Interviewer: The starting design is a 64-residue minibinder against a LuxR-family DNA-binding response regulator from Alphaproteobacteria.

The target sequence is: MALEKLISIIDDDDSLRVALVGLVRSLGYRASGFSSAEEFLAAGGGAGSACVVTDIQMPGLSGIELKQRLVEGGCHAPVIMITARNEADLHERARASGAHCVLKKPFAPDALIDCLERALAS

The binder starts as: QNRRESEEYLRLYRKLFKEYYKMFMEEYEEYKKNNGLAEDEYEEYQNSLFKEYIKKFVKYVESL

This is the structural model for those sequences.
Amino acid sequence: MALEKLISIIDDDDSLRVALVGLVRSLGYRASGFSSAEEFLAAGGGAGSACVVTDIQMPGLSGIELKQRLVEGGCHAPVIMITARNEADLHERARASGAHCVLKKPFAPDALIDCLERALAS
Amino acid sequence: QNRRESEEYLRLYRKLFKEYYKMFMEEYEEYKKNNGLAEDEYEEYQNSLFKEYIKKFVKYVESL
Repeated sequence: MALEKLISIIDDDDSLRVALVGLVRSLGYRASGFSSAEEFLAAGGGAGSACVVTDIQMPGLSGIELKQRLVEGGCHAPVIMITARNEADLHERARASGAHCVLKKPFAPDALIDCLERALAS
Repeated sequence: QNRRESEEYLRLYRKLFKEYYKMFMEEYEEYKKNNGLAEDEYEEYQNSLFKEYIKKFVKYVESL
């Protein structure tokens, strides 16, 4: 069985995080959820992750700051960022940080699936 | 398990997900028409409803 790729999901919204883990698993990937960037980094960070999906605005480290920490630590896994609908400035900052994709909530199914497929196709 | 890896599965998955997303959008737009809420109140409801529809979709797909 080839369920080999792990997608790490970081979001402080418990209900959304659980939903996203379920969604990613239903696409055939492995998934692990973390309630904060700090929790994710403490668990080994991006090591072993084929892709990282993170909310941008979180208590503590933001998703953009998390991306910076991963790069500084030598992690090159693609990072998909999720943002609120009315944060165009934040969206541009996320793009400038080198995020693989930036998704606005509520994101359409194809946006997420296409982002994941592109990120994992390398 | 094997169903999740087939191209046929992914094609049906996308179709079903789009149908759930359409139902979410229709319910949200109906709510907006029937309620005079501030914009930030609509956004909070929209996010809550979106999460609900994702959970329903995942539960349905897992039952197949």

How does it sit on the target?

Designer: All structures and changes in binding here are predictions, not measurements. The binder lays two helices against the target. From the first, Y13 and F17 meet a helical surface around target L23, Y21 and F24 cover the target loop from P106 to P109, and R14 and K18 reach acidic residues around target D110. From the second, F50 meets the same loop, while I54, F57 and V58 gather around target L23. Each trial modifies the best design so far, which I call the template.

Interviewer: The first trial makes two replacements in the second helix, E39->N and F50->I. What happens?

Designer: Predicted affinity decreases sharply. In the template, E39 only grazes target R85, whereas F50 rests against target P106 and F107. The variant cannot be placed reliably. Losing the aromatic ring seems the likelier cause, but neither replacement is tested alone.

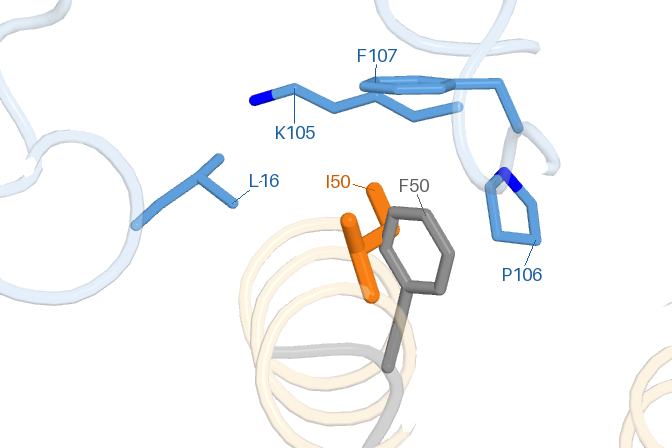
F50->I is shown near target L16, P106 and F107, with the old side chain gray, the new one orange and target residues blue. Here and below, any dashes link polar atoms that lie close in one sampled model; only those that persist from model to model count as bonds in the text.

Interviewer: What about F17->E, in the first helix?

Designer: The calculation strongly disfavors it. F17 lies against target L23 and P109, and with glutamate no dependable binding arrangement emerges. A charge is probably costly to bury between those nonpolar side chains.

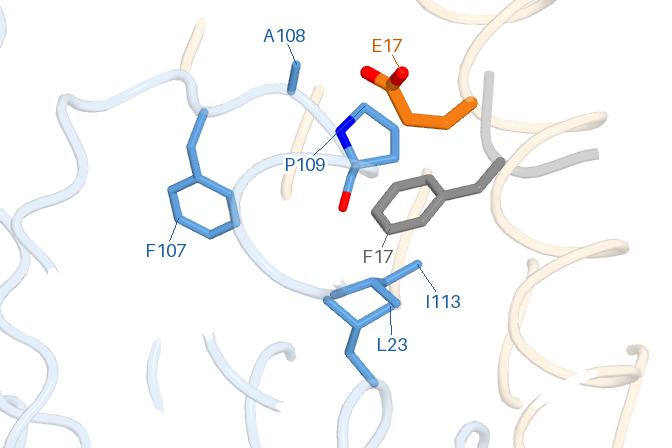
F17->E is overlaid on the template's pose, near target L23 and P109.

Interviewer: And F17->H together with Y21->F?

Designer: That pair is expected to reduce affinity greatly. Histidine puts a smaller, more polar ring at the site facing target L23 and P109. Phenylalanine removes the hydroxyl with which Y21 hydrogen-bonds to the backbone of target P106. The variant's placement is uncertain, and this trial cannot separate the two effects.

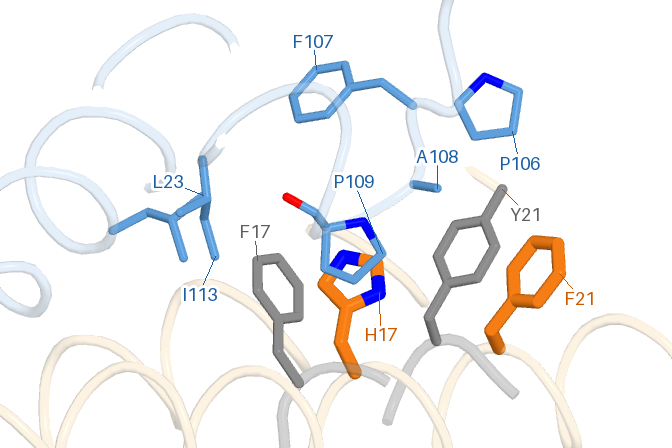
F17->H and Y21->F are overlaid on the template's pose, beside target L23 and P106 through P109.

Interviewer: How does R14->K fare, also in the first helix?

Designer: Predicted affinity decreases. R14 forms salt bridges with target D110, D114 and E117 and leans on target I113. Lysine keeps the charge but may not span those acids as arginine's broad tip does. There is no trustworthy pose to check that against.

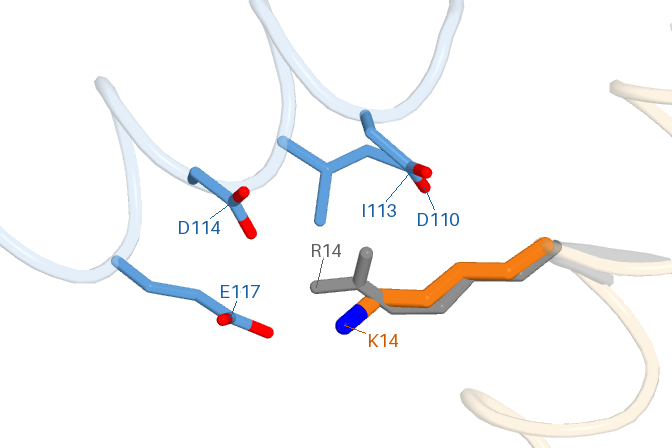
R14->K is shown with target D110, I113, D114 and E117.

Interviewer: What does N2->V do, at the start of that helix?

Designer: It leaves predicted affinity about the same. Neither side chain keeps up a contact with the target, and the starting design remains the template.

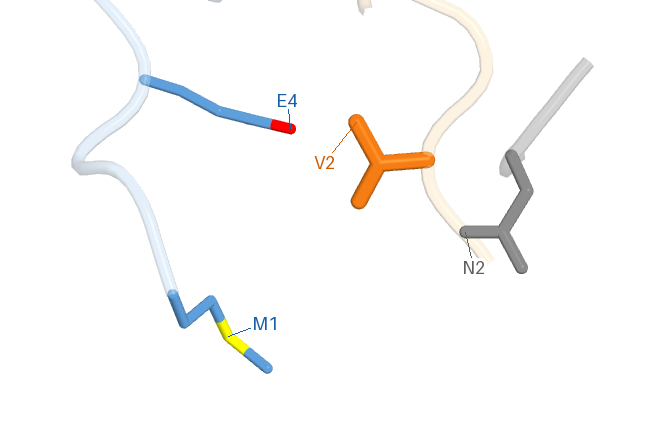
N2->V is shown with target M1 and E4.

Interviewer: And I54->L, in the second helix?

Designer: It is expected to enhance affinity, and the variant becomes the template. Leucine touches target A19 and L23, just as isoleucine does, while neighboring binder K55 loses its contact with A19. The contacts alone do not explain the gain. Leucine generally suits a helix better than beta-branched isoleucine, which may contribute.

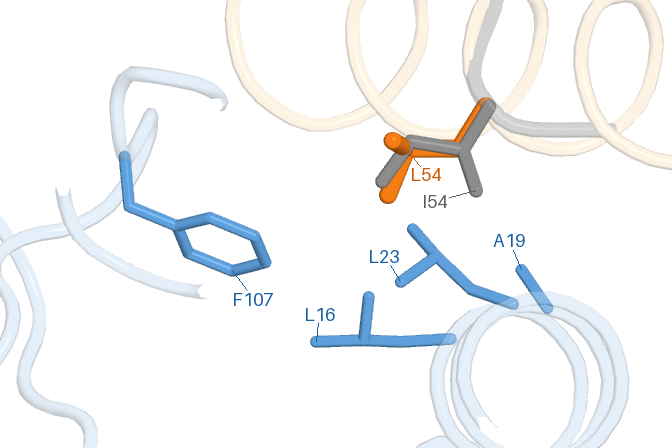
I54->L is shown among target L16, A19, L23 and F107.

Interviewer: Back in the first helix, what comes of Y13->L?

Designer: A large decrease in predicted affinity. Y13 lies against target S26, L27 and I113, and hydrogen-bonds to S26 and the backbone of target L23. Leucine has neither the hydroxyl nor the reach, which may be why the variant finds no convincing position.

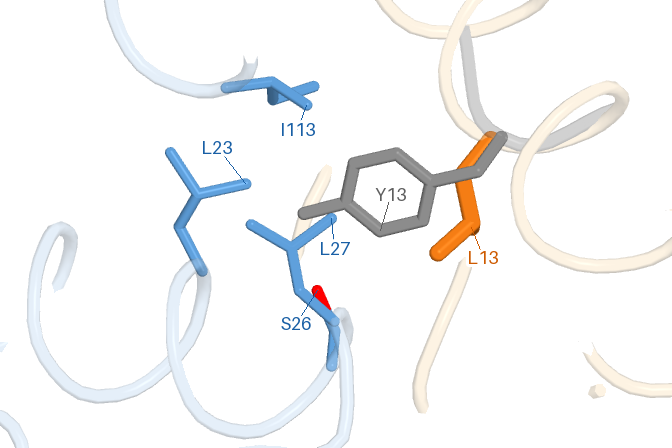
Y13->L is shown with target L23, S26, L27 and I113.

Interviewer: And Y13->G at the same position?

Designer: It is disfavored too. Glycine gives up the tyrosine's hydrogen bonds and only brushes target S26. Binder Y9 loses its hydrogen bond to the S26 backbone, and R14 its salt bridges to target D110 and D114. New contacts, from K18 to target P109 and from E43 to target R85, apparently do not compensate. Why glycine costs less than leucine is unclear from the contacts.

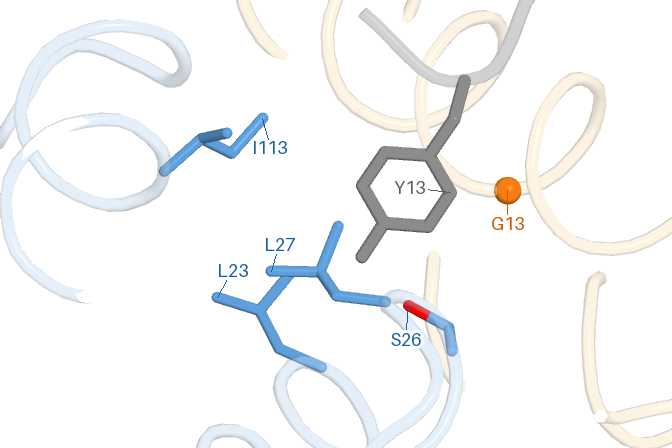
Y13->G is shown beside target L23, S26, L27 and I113.

Interviewer: The next trial combines K18->R and Y21->F in the first helix. What is the result?

Designer: Predicted affinity increases, and both replacements enter the template. R18 keeps the salt bridge to target D110. F21 gives up the hydrogen bond to the backbone of target P106 but lies along P106, F107, A108 and P109.

The binder also shifts. Y13 trades its hydrogen bonds to target L23 and S26 for one to the backbone of target A19, and now touches target G22. Binder L10 meets target S26, while Y9 loses its bond there. Neither replacement can take the credit alone, though the result suggests that histidine was the main problem when F17->H accompanied Y21->F.

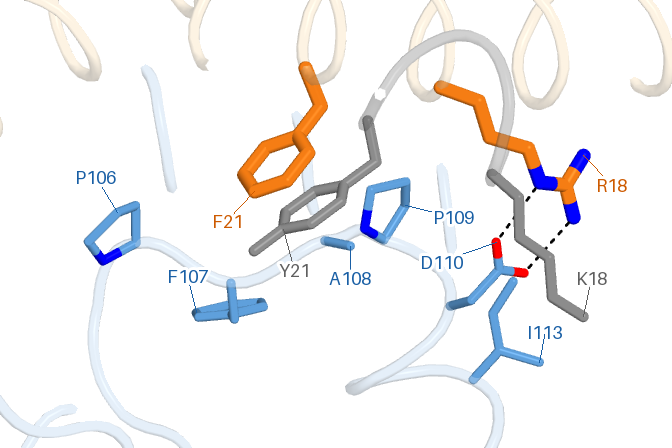
K18->R and Y21->F are shown with target P106 through D110 and I113.

Interviewer: What about F17->Y on this template?

Designer: It is expected to reduce affinity substantially. F17 now sits among target A19, L20, L23 and P109. Tyrosine keeps L23 and P109 and adds a hydrogen bond to the backbone of target F107, but loses A19 and L20. The binder moves, with Y9 and Y13 returning to their earlier hydrogen bonds. Accommodating the hydroxyl probably pulls the ring out of a better nonpolar fit, so an added hydrogen bond need not be a gain.

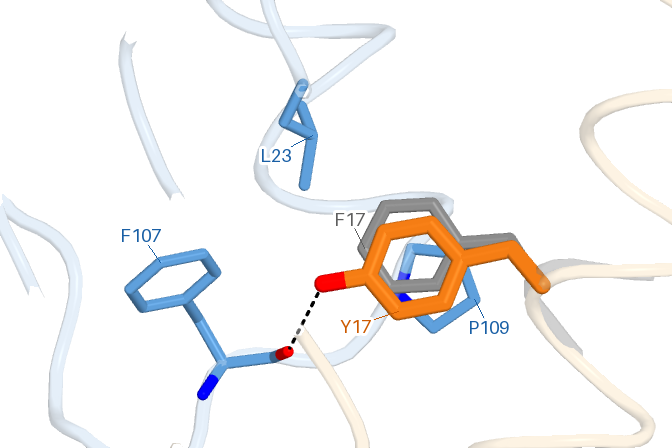
F17->Y is shown near target L23, F107 and P109, with the old binder overlaid on the new pose.

Interviewer: How about F21->W with E43->P, one in each helix?

Designer: Predicted affinity is essentially unchanged, so neither is kept. Tryptophan covers the same target stretch, P106 through P109. Proline rests against target N86, which glutamate only skims, and binder F50 picks up target L16. Position 21 seems to have room for a larger ring, although opposing effects could be cancelling.

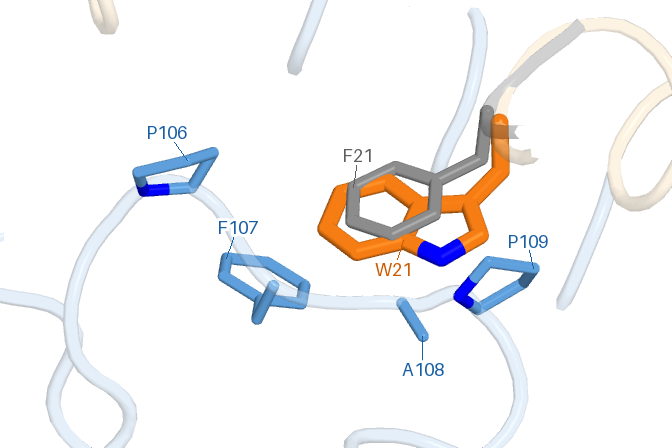
F21->W is shown against target P106, F107, A108 and P109.

Interviewer: And Y13->S with Q46->I, again one in each helix?

Designer: The pair is heavily disfavored by the calculation. Serine hydrogen-bonds to the backbone of target S26, but the tyrosine's bond to target A19 and its contacts with G22 and L23 disappear. Isoleucine fails to keep the contact Q46 makes with target P106. The binder shifts, with L10 moving from target S26 to L27, and R14 from target S26 to I113 and E117. Losing the ring would fit the other results at position 13, but either replacement could contribute.

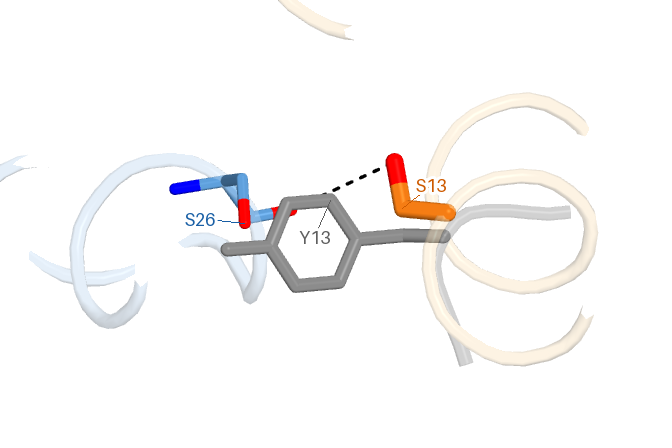
Y13->S is shown near target S26, with the old binder overlaid on the new pose.

Interviewer: What happens with F21->D?

Designer: Predicted affinity decreases steeply. The ring spanning target P106 through P109 gives way to a short, charged side chain, and no reliable complex emerges. That largely nonpolar surface probably needs the broad cover that tyrosine, phenylalanine and tryptophan offer.

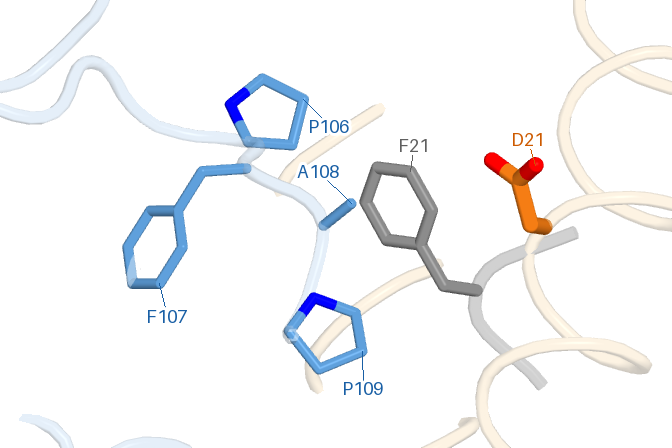
F21->D is overlaid on the template's pose, beside target P106 through P109.

Interviewer: And A38->S, in the loop between the binder's helices?

Designer: The calculation has no real preference. Neither alanine nor serine engages the target consistently, and the template keeps alanine.

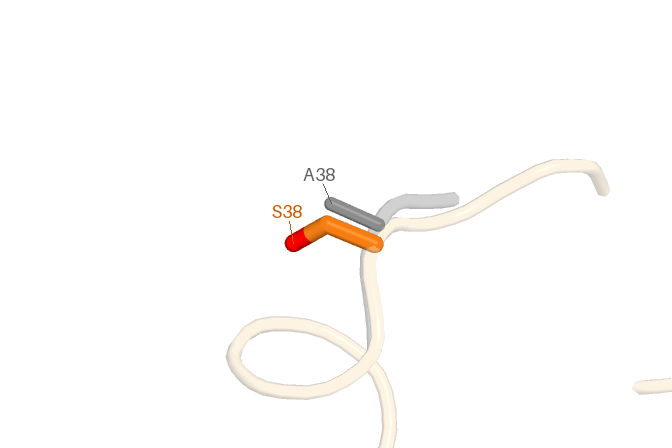
A38->S is shown with no target residue close enough to draw.

Interviewer: What does F57->N do in the second helix?

Designer: It is expected to reduce affinity greatly. F57 rests on target A19, while the asparagine variant has no well-defined placement. That contact seems modest for so large a loss. The ring may also support the binder's own helix packing, though the target contacts cannot show that.

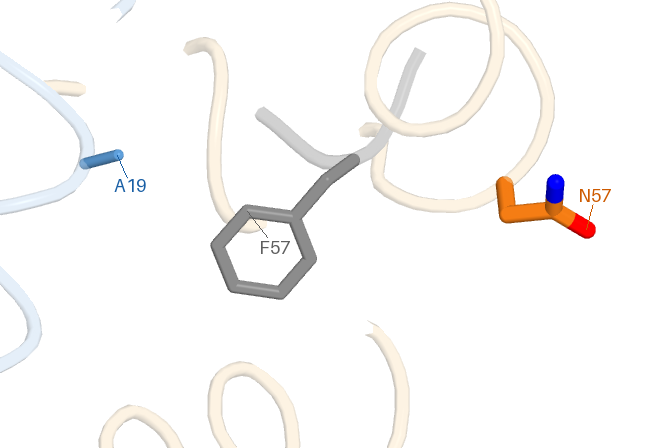
F57->N is overlaid on the template's pose, near target A19.

Interviewer: And L10->N in the first helix?

Designer: The calculation favors it, and N10 joins the template. Both side chains lie against target S26. A polar amide may suit the surroundings of that serine better than leucine does, but no new hydrogen bond appears, so the reason remains uncertain.

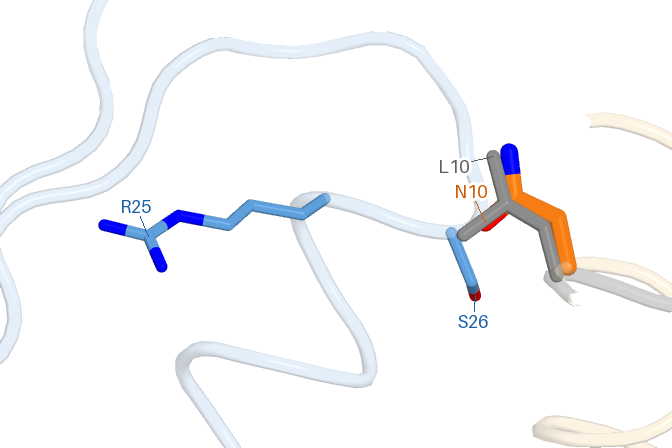
L10->N is shown with target R25 and S26.

Interviewer: How does G36->D fare, in the connecting loop?

Designer: Predicted affinity holds about level. Neither residue makes lasting contact with the target, so the added charge probably just faces solvent. Glycine stays.

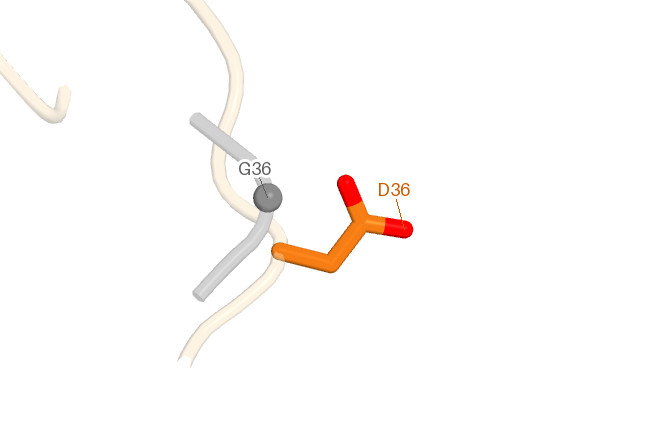
G36->D is shown with no target residue near enough to include.

Interviewer: What about Q46->L, in the second helix?

Designer: It is expected to make little difference to affinity and is not carried forward. Leucine touches target P106 as glutamine does, suggesting that this contact does not need the amide.

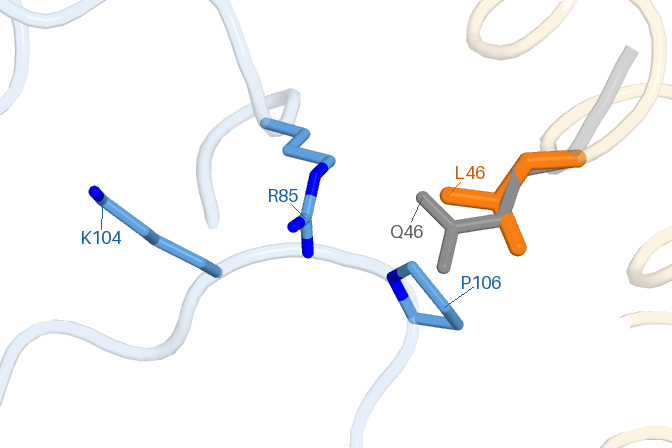
Q46->L is shown with target R85, K104 and P106.

Interviewer: Which design comes out best overall?

Designer: The one carrying L10->N, K18->R, Y21->F and I54->L. Its predicted affinity is far higher than the starting design's, and its interface is modelled with confidence.

Its sequence is: QNRRESEEYNRLYRKLFREYFKMFMEEYEEYKKNNGLAEDEYEEYQNSLFKEYLKKFVKYVESL

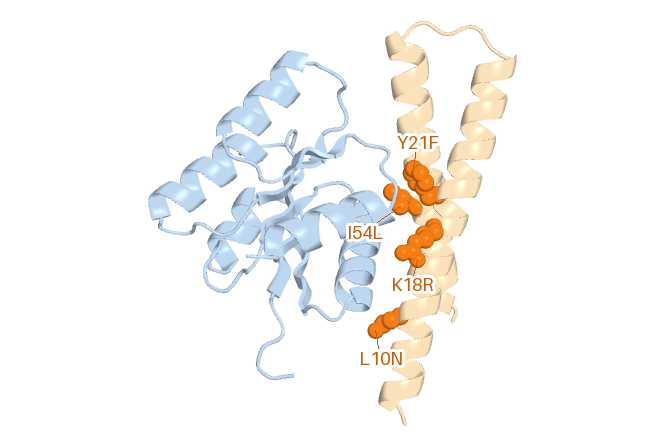
The whole final complex is shown with the target pale blue, the binder pale orange and the side chains that differ from the start as orange spheres.

Interviewer: So what does this target want from a binder?

Designer: The predictions favor aromatic cover across the target helix around A19 and L23 and the stretch from P106 to P109. Binder position 17 bridges them and does best with phenylalanine. Position 13 favors tyrosine, which supplies both a ring and a hydrogen bond to the target backbone. Position 21 suits an aromatic ring and can do without a hydroxyl. On the second helix, the favored design has F50 against target P106, L54 against target L16 and F57 against target A19.

Around that core, the predictions favor asparagine at position 10 beside target S26, arginine over lysine at 14, at least in the starting pose, and a design that keeps a positive charge at 18 facing target D110. They argue against acids at 17 or 21, an added hydroxyl at 17, and smaller side chains in place of the rings at 13, 57 and probably 50. The replacements tried at 2, 36 and 38, which lack persistent target contacts, offer no predicted gain.